# Designing a minibinder against virulence-associated protein A'

The site on virulence-associated protein A' from Dichelobacter nodosus poses a problem of mixed chemistry. Leucines, a phenylalanine, a methionine and prolines lie among charged and polar groups, on both helices and loops. A binder has to cover the nonpolar surface without burying polar atoms that have no partner.

Target sequence: MAPQRMKNPPHPGLLIKSDLDGLGINITEAAKALDVTRAALSEIINGKRGISAKMAWKLSKAFTNSDPEFWLALQAKYDLSQVGEQCADKVRVLWQPSSLDNEGIEVNSSENKVK

Starting binder, 68 residues: SSYRDYTDEEIEQIARDYLLDAVKGGMTIAGARRFVILFLYIKYGIEDEELLKKAFDKVAKEVKEELQ

Here is the predicted structure of the unmutated complex.
């Protein structure tokens, strides 16, 4: 019924590697073209470093079929996939829509301050 | 809404357009696969991974036959 969601989006570095392989461009050539060090690009490709906004702009310039928002969104999807929701297990709800019962009486006390 | 469904034919046409553009730019079909699938996922909100893979693989076969 529900569509299968992409459970483990790849980190953006794997996409960079795939694109370079598809163009036949090695990492040394790519780093020069991107105006970054080879070490920095290698860390991104191997998943040791994420895509910054600066890097997203450089990638969008180098791969004109993309834009900076695409690279940043892919990074965000990857980051969320690496962190389970249990990281928020101790977070207290600060706001939710109010619930009303049969007589319109609020379920939660209004004495809590929410800002 | 980013959660609207696309038909199989719409997904295939979008994938075809991006694949042809990538190939015109010198990328191999195999090399373009990850980009096209992820671009549909991110920019079109199509989150059904098996649907994306099936659509790309069908289009890739058709494009290979056109290019010899």
């Amino acid at each position: 019924m529900a569509p299968q969601r992409m459970k483990n989006p790849p980190h953006p570095g794997l996409l960079i590697k795939s694109d370079l392989d598809g163009l036949g461009i090695n990492i040394t050539e790519a780093a020069k073209a991107l105006d970054v060090t080879r070490a920095a690009l290698s860390e991104i490709i191997n998943g040791k470093r994420g895509i910054s906004a600066k890097m997203a702009w450089k990638l969008s310039k180098a791969f004109t079929n993309s834009d900076p928002e695409f690279w940043l969104a892919l990074q965000a999807k990857y980051d969320l996939s690496q962190v389970g929701e249990q990281c928020a297990d101790k977070v207290r709800v600060l706001w939710q829509p109010s619930s009303l019962d049969n007589e319109g009486i609020e379920v939660n006390s209004s004495e809590n301050k929410v800002k | 809404s980013s959660y609207r469904d696309y038909t199989d034919e719409e997904i295939e046409q979008i994938a075809r357009d991006y694949l042809l553009d990538a190939v015109k730019g010198g990328m191999t079909i195999a090399g373009a696969r990850r980009f096209v699938i992820l671009f549909l996922y991110i920019k079109y909100g199509i989150e059904d991974e098996e649907l994306l893979k099936k659509a790309f693989d069908k289009v890739a076969k058709e494009v290979k036959e056109e290019l010899q």

All structures here were computed, and each effect came from comparing predicted interfaces, not from measurement.

In the starting design, the binder's second helix laid R34, F35, L38, F39, Y41, I42 and K43 across the site. Binder M27 and T28 met the target around G22, while binder E47 and E49 reached target R5, M6 and K77. Each step made replacements in the parent sequence, meaning the best design up to that point, and was compared with it.

## 1. F35→L/K43→R/D48→E

The binder was changed by F35→L/K43→R/D48→E, and what followed was a large impairment of predicted binding. In the second helix, F35 had rested on target N65 and F70, whereas leucine met L15. R43 kept the salt bridge to target D67 but lost lysine's contact with F70, and loop residue E48 reached target P3. Poorer coverage of F70 may have contributed, though no replacement could be blamed individually.

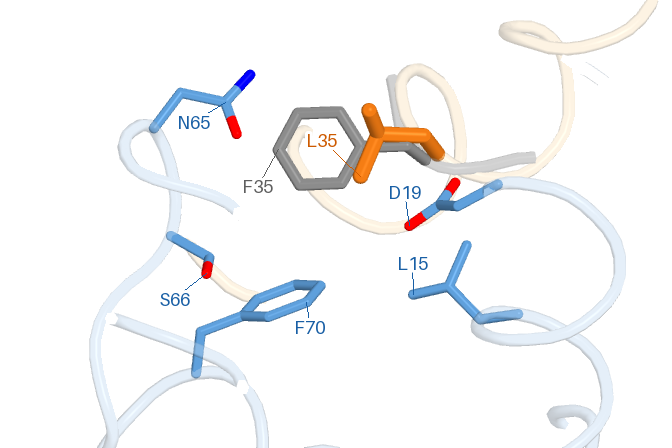
Binder F35→L is shown near target L15, N65 and F70, with the old side chain gray, the new one orange and target residues blue. Each close-up shows one of several predicted models, with close polar atoms joined by dashes; the discussion ignores those that don't recur across predictions.

## 2. F35→N

After F35→N, the binder was predicted to hold the target more loosely than the parent sequence did. Asparagine touched target L15 and hydrogen-bonded to D19, giving up the ring's contacts with N65 and F70. Binder M27 and T28 also lost target G22, and binder F39 lost F70. In this background, the new hydrogen bond apparently did not repay those losses.

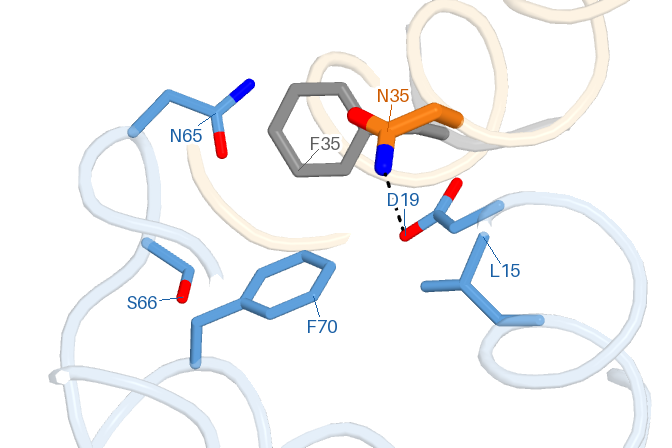
Binder F35→N is shown with target L15, D19, N65 and F70.

## 3. G31→R/E47→D/E49→L

The binder bearing G31→R/E47→D/E49→L fell far below the parent sequence in predicted binding, and no reliable complex emerged. G31 had lain close to target S18, D19 and G22, where arginine might not fit. Aspartate shortened the side chain that had paired with target K77, and leucine removed a charge beside target M6. Any of these could have mattered.

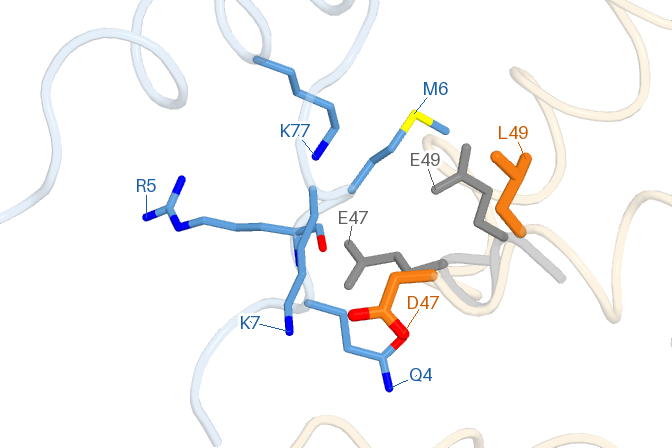
Binder E47→D/E49→L is shown with target R5, M6 and K77.

## 4. D21→S

According to the model, D21→S probably lowered affinity. This first-helix aspartate had only grazed target N65, and serine made no lasting contact. Elsewhere, binder R34 lost its hydrogen bond to target S18 and binder L38 lost F70, although binder I42 gained L74. The effect seemed indirect.

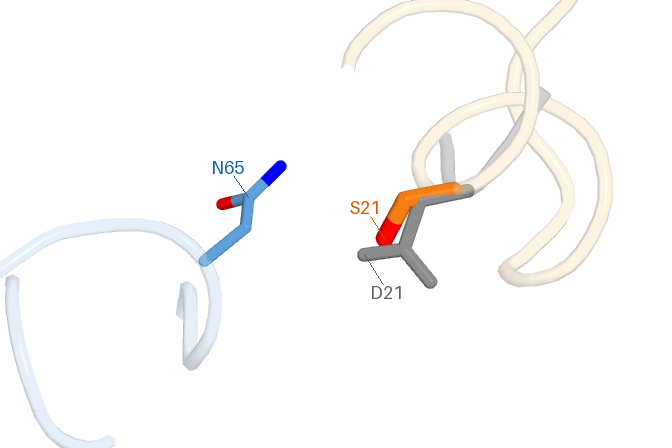
Binder D21→S is shown with target N65.

## 5. A22→L

For A22→L, the computed verdict on binding was strongly unfavorable. This first-helix alanine had made no persistent contact with the target, and the variant could not be placed with confidence. Leucine adds bulk that its neighbors must accommodate, but the contacts did not explain the result.

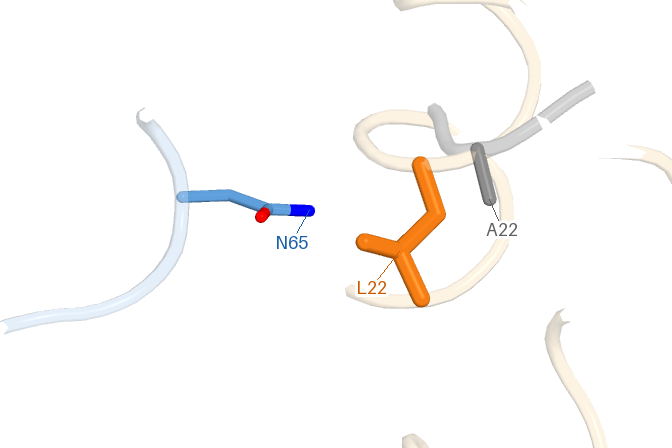
Binder A22→L is shown with target N65.

## 6. E49→R

The replacement E49→R brought a large impairment of predicted binding and left the binding mode uncertain. E49, in the third helix, had leaned on target M6. Reversing its charge near target R5 and K7 plausibly introduced repulsion.

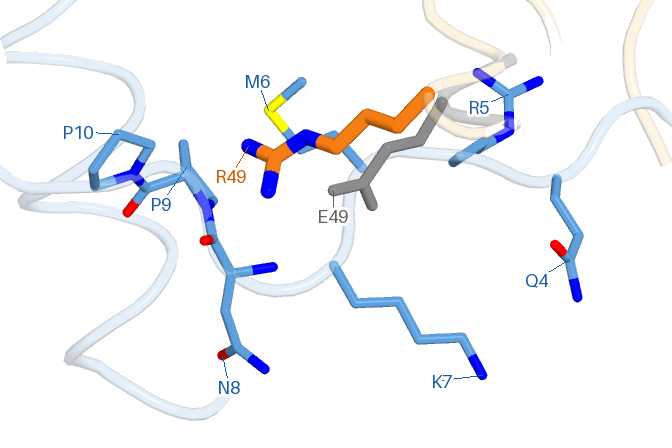
The E49→R variant is overlaid on the earlier design's pose, beside target R5, M6 and K7.

## 7. R34→W

With R34→W, the modelled grip was looser than that of the parent sequence. Arginine had stretched from the second helix over target L14, L15 and S18, hydrogen-bonding to the serine. Tryptophan touched P10 instead, while the backbone of binder G31 gained a hydrogen bond to S18. The broad, rigid ring seemed a poor match for the surface arginine had covered.

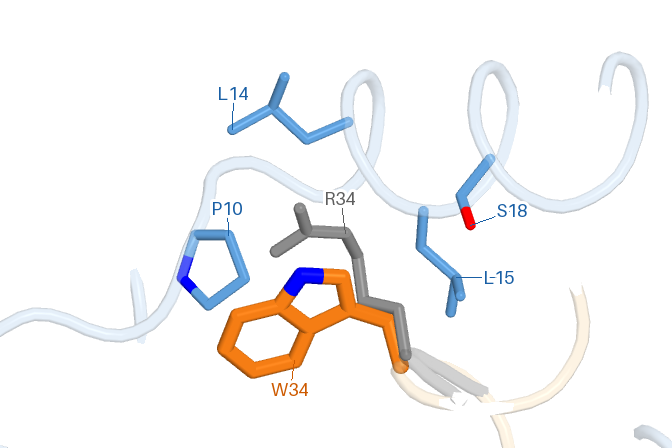
Binder R34→W is shown with target P10, L14, L15 and S18.

## 8. F35→M/I42→P/K43→R

The binder carrying F35→M/I42→P/K43→R greatly underperformed the parent sequence in the prediction and had no dependable placement. All three positions had touched target F70, and I42 had also covered A73 and K77. Proline lacks the backbone NH that a helix needs, so it was a likely culprit, but it was not tested alone.

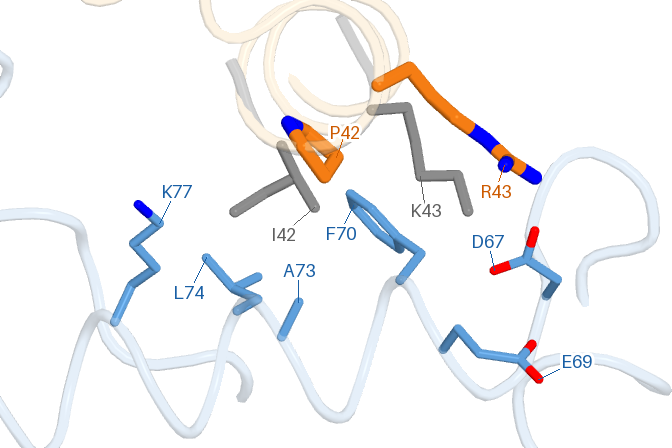
Binder I42→P/K43→R is shown on the earlier design's pose, with target D67, F70, A73 and K77.

## 9. R34→L

By the model's estimate, R34→L probably raised affinity. Leucine kept the contacts with target L14, L15 and S18 and gave up the hydrogen bond. This suggested that the patch mainly rewarded a well-fitting aliphatic group, which leucine supplied without bringing a charge against the target's leucines. The variant became the parent sequence.

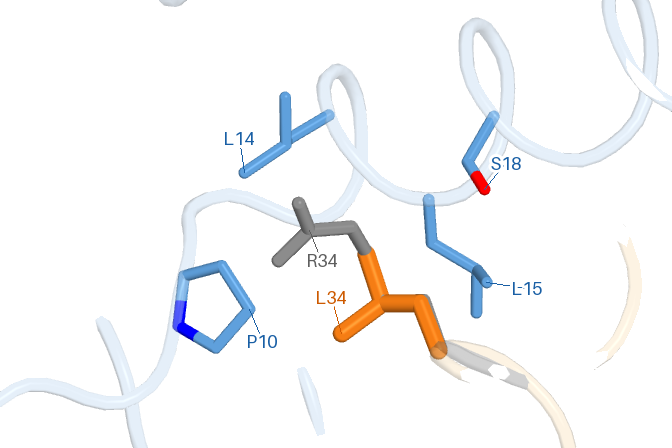
Binder R34→L is shown with target L14, L15 and S18.

## 10. G31→H

The predicted verdict on G31→H was strongly unfavorable. Where glycine had skimmed target S18, D19 and G22, histidine pressed on G22. Binder M27 lost its contact with that residue, T28 lost its backbone hydrogen bond to it, and L34 lost target S18. The ring probably wedged apart two closely approaching backbones.

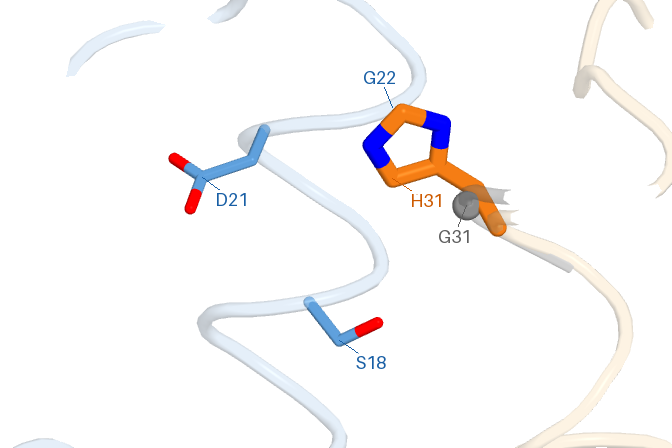
Binder G31→H is shown with target S18, D21 and G22.

## 11. Y3→D/D21→S/F39→H/K54→R

The binder was altered by Y3→D/D21→S/F39→H/K54→R, and predicted binding was impaired. H39 stayed on target F70 and added a hydrogen bond to the N65 backbone, but binder F35 and L38 both lost F70. The other three positions had little or no target contact. D21→S had already been unfavorable alone, so the decline could not be assigned to histidine.

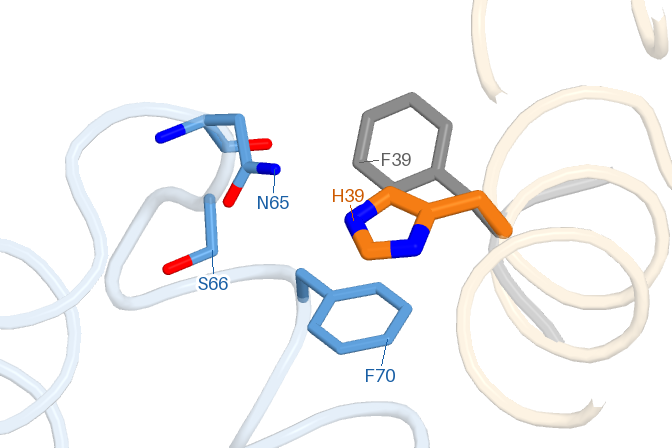
Binder F39→H is shown with target N65, S66 and F70.

## 12. M27→L/L38→I/I42→V/D48→L

After M27→L/L38→I/I42→V/D48→L, the binder was expected to hold far more loosely than the parent sequence, and the model settled on no pose. M27 had covered target D19, G22 and L23, while L38 had sat among target M6, P10, L15, F70 and L74. Isoleucine branches earlier than leucine, and valine shortened the reach of position 42, so hydrophobicity may have been kept at the expense of fit. Loop residue D48, whose backbone had bonded to target Q4, was a further suspect.

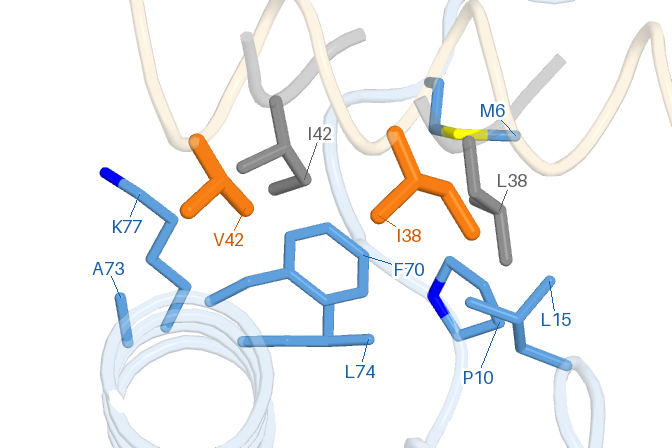
Binder L38→I/I42→V is shown with target M6, L15, F70, A73 and L74.

## 13. I42→D

The binder bearing I42→D underperformed the parent sequence in modelled binding. Aspartate formed a salt bridge with target K77 and still touched F70, but left A73. Binder E47 also lost its hold on target R5 and the M6 backbone. The new ion pair probably did not offset the cost of placing a carboxylate on a largely nonpolar patch.

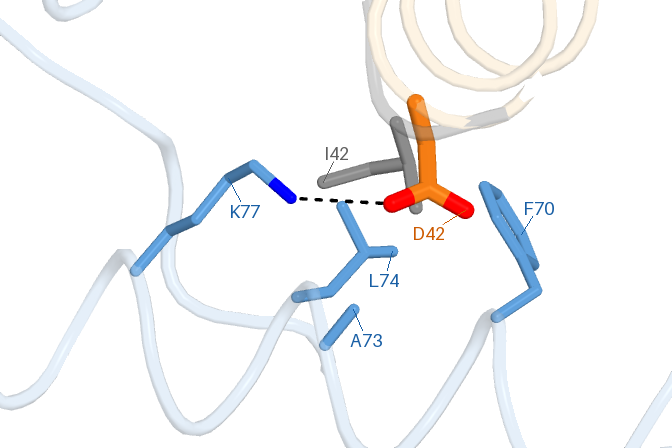
Binder I42→D is shown with target F70, A73 and K77.

## 14. S2→N/D5→G/F35→N

The model indicated that S2→N/D5→G/F35→N probably reduced affinity. Positions 2 and 5 stayed clear of the target. N35 again hydrogen-bonded to target D19 and left N65 and F70, while binder L38 lost target M6 and F70, and F39 lost F70. The exchange of packing for a polar contact resembled step 2.

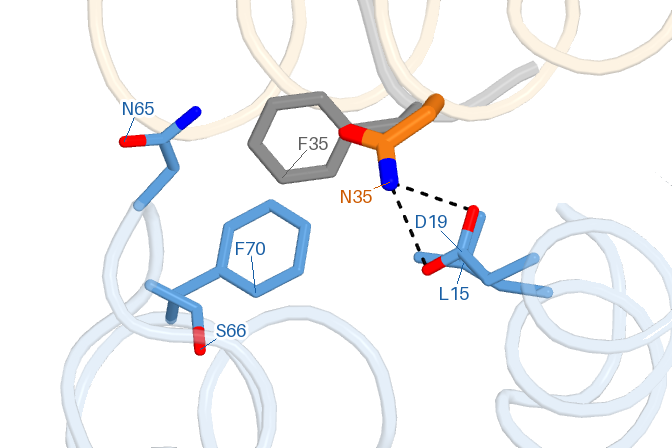
Binder F35→N is shown beside target L15, D19, N65 and F70.

## 15. Y3→E/L34→F/E47→A/E49→D

For Y3→E/L34→F/E47→A/E49→D, the computed verdict was strongly unfavorable. F34 kept target L14 and S18 but missed L15. A47 lost the salt bridges to target R5 and K77 and the backbone bond to M6, D49 only brushed M6 and K7, and E3 made no lasting contact. Several anchors weakened together, and their shares could not be separated.

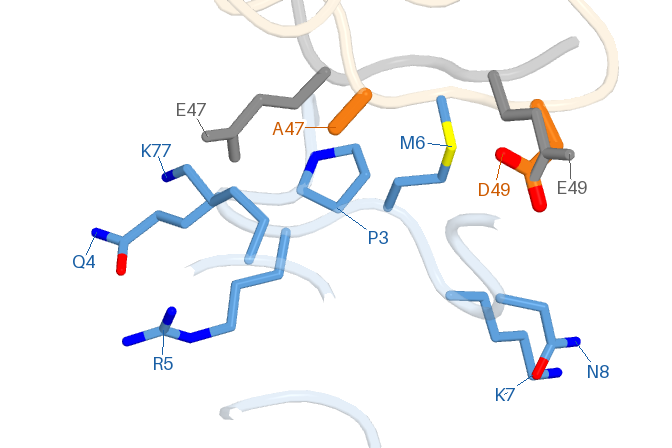
Binder E47→A/E49→D is shown with target R5, M6, K7 and K77.

## 16. R4→G/Y18→H/A22→L

The binder was changed by R4→G/Y18→H/A22→L, and what followed was an enhancement of predicted binding. Positions 4 and 18 had no persistent target contact before or after, and L22 just reached target N65. Binder F35 gained target S66, while binder E47 lost its packing on R5. These shifts did not explain the gain. Since A22→L had done badly alone, its effect seemed to depend on context, perhaps on the smaller residue one helical turn away at position 18. All three replacements entered the parent sequence.

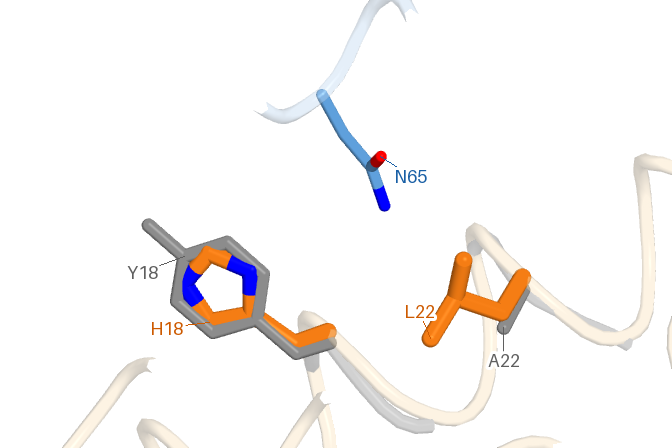
Binder Y18→H/A22→L is shown with target N65.

## 17. Y3→D/F35→N/L51→R/E62→K

After Y3→D/F35→N/L51→R/E62→K, the binder was predicted to hold the target more tightly than the parent sequence did. N35 kept target L15 and hydrogen-bonded to D19, leaving N65, S66 and F70. Binder F39, I42 and E49 lost target F70, K77 and M6, respectively, and the other three replacements made no lasting target contact. Asparagine had formed the same bond in two unfavorable steps, so that bond alone could not explain the gain. The altered first helix or the accompanying replacements may have mattered. All four were kept.

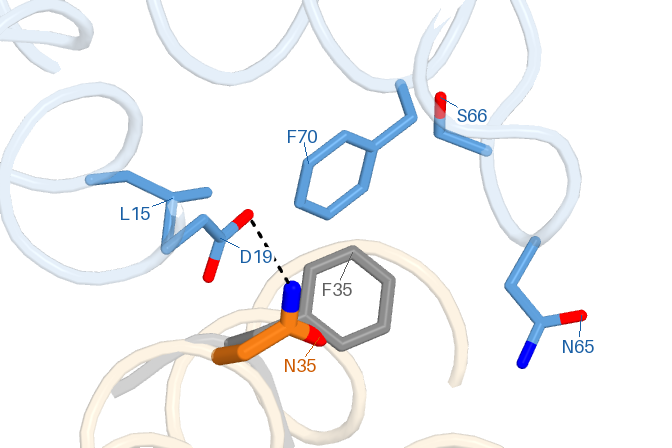
Binder F35→N is shown among target L15, D19, N65 and F70.

## What the target favors

The best design came from step 17 and carried Y3→D/R4→G/Y18→H/A22→L/R34→L/F35→N/L51→R/E62→K. Its interface was modelled with confidence, and its predicted binding was far better than at the start.

Final sequence: SSDGDYTDEEIEQIARDHLLDLVKGGMTIAGARLNVILFLYIKYGIEDEERLKKAFDKVAKKVKEELQ

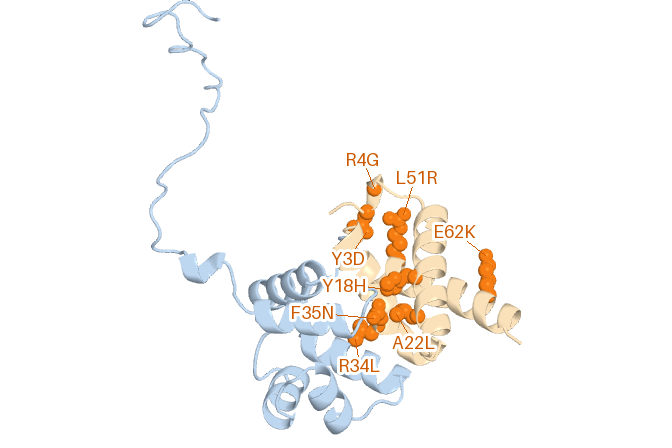
The final complex is shown with the target pale blue, the binder pale orange and the side chains that differ from the start as orange spheres.

The predictions favored an aliphatic stripe along the binder's second helix, with L34 on target L14, L15 and S18, L38 among M6, P10, L15 and L74, and I42 on F70, A73 and L74. Binder Y41 extended it over target M6, P9 and K77. Leucine at position 34 was the only gain traced to a single replacement.

Around that stripe, the favored design paired binder K43 with target D67 and binder E47 with target K77. At the other end, binder G31 left room for a close approach, so that M27 covered target D19, G22 and L23 and the T28 backbone bonded to G22. Position 35 could take phenylalanine toward target F70 or asparagine toward D19, though asparagine succeeded only with other changes, as did L22.

The predictions argued against bulk at binder position 31, tryptophan at 34, aspartate at 42, serine at 21 and arginine at 49. Less certainly, because they appeared only in combinations, they also disfavored proline at 42, phenylalanine at 34 and shorter side chains at 47.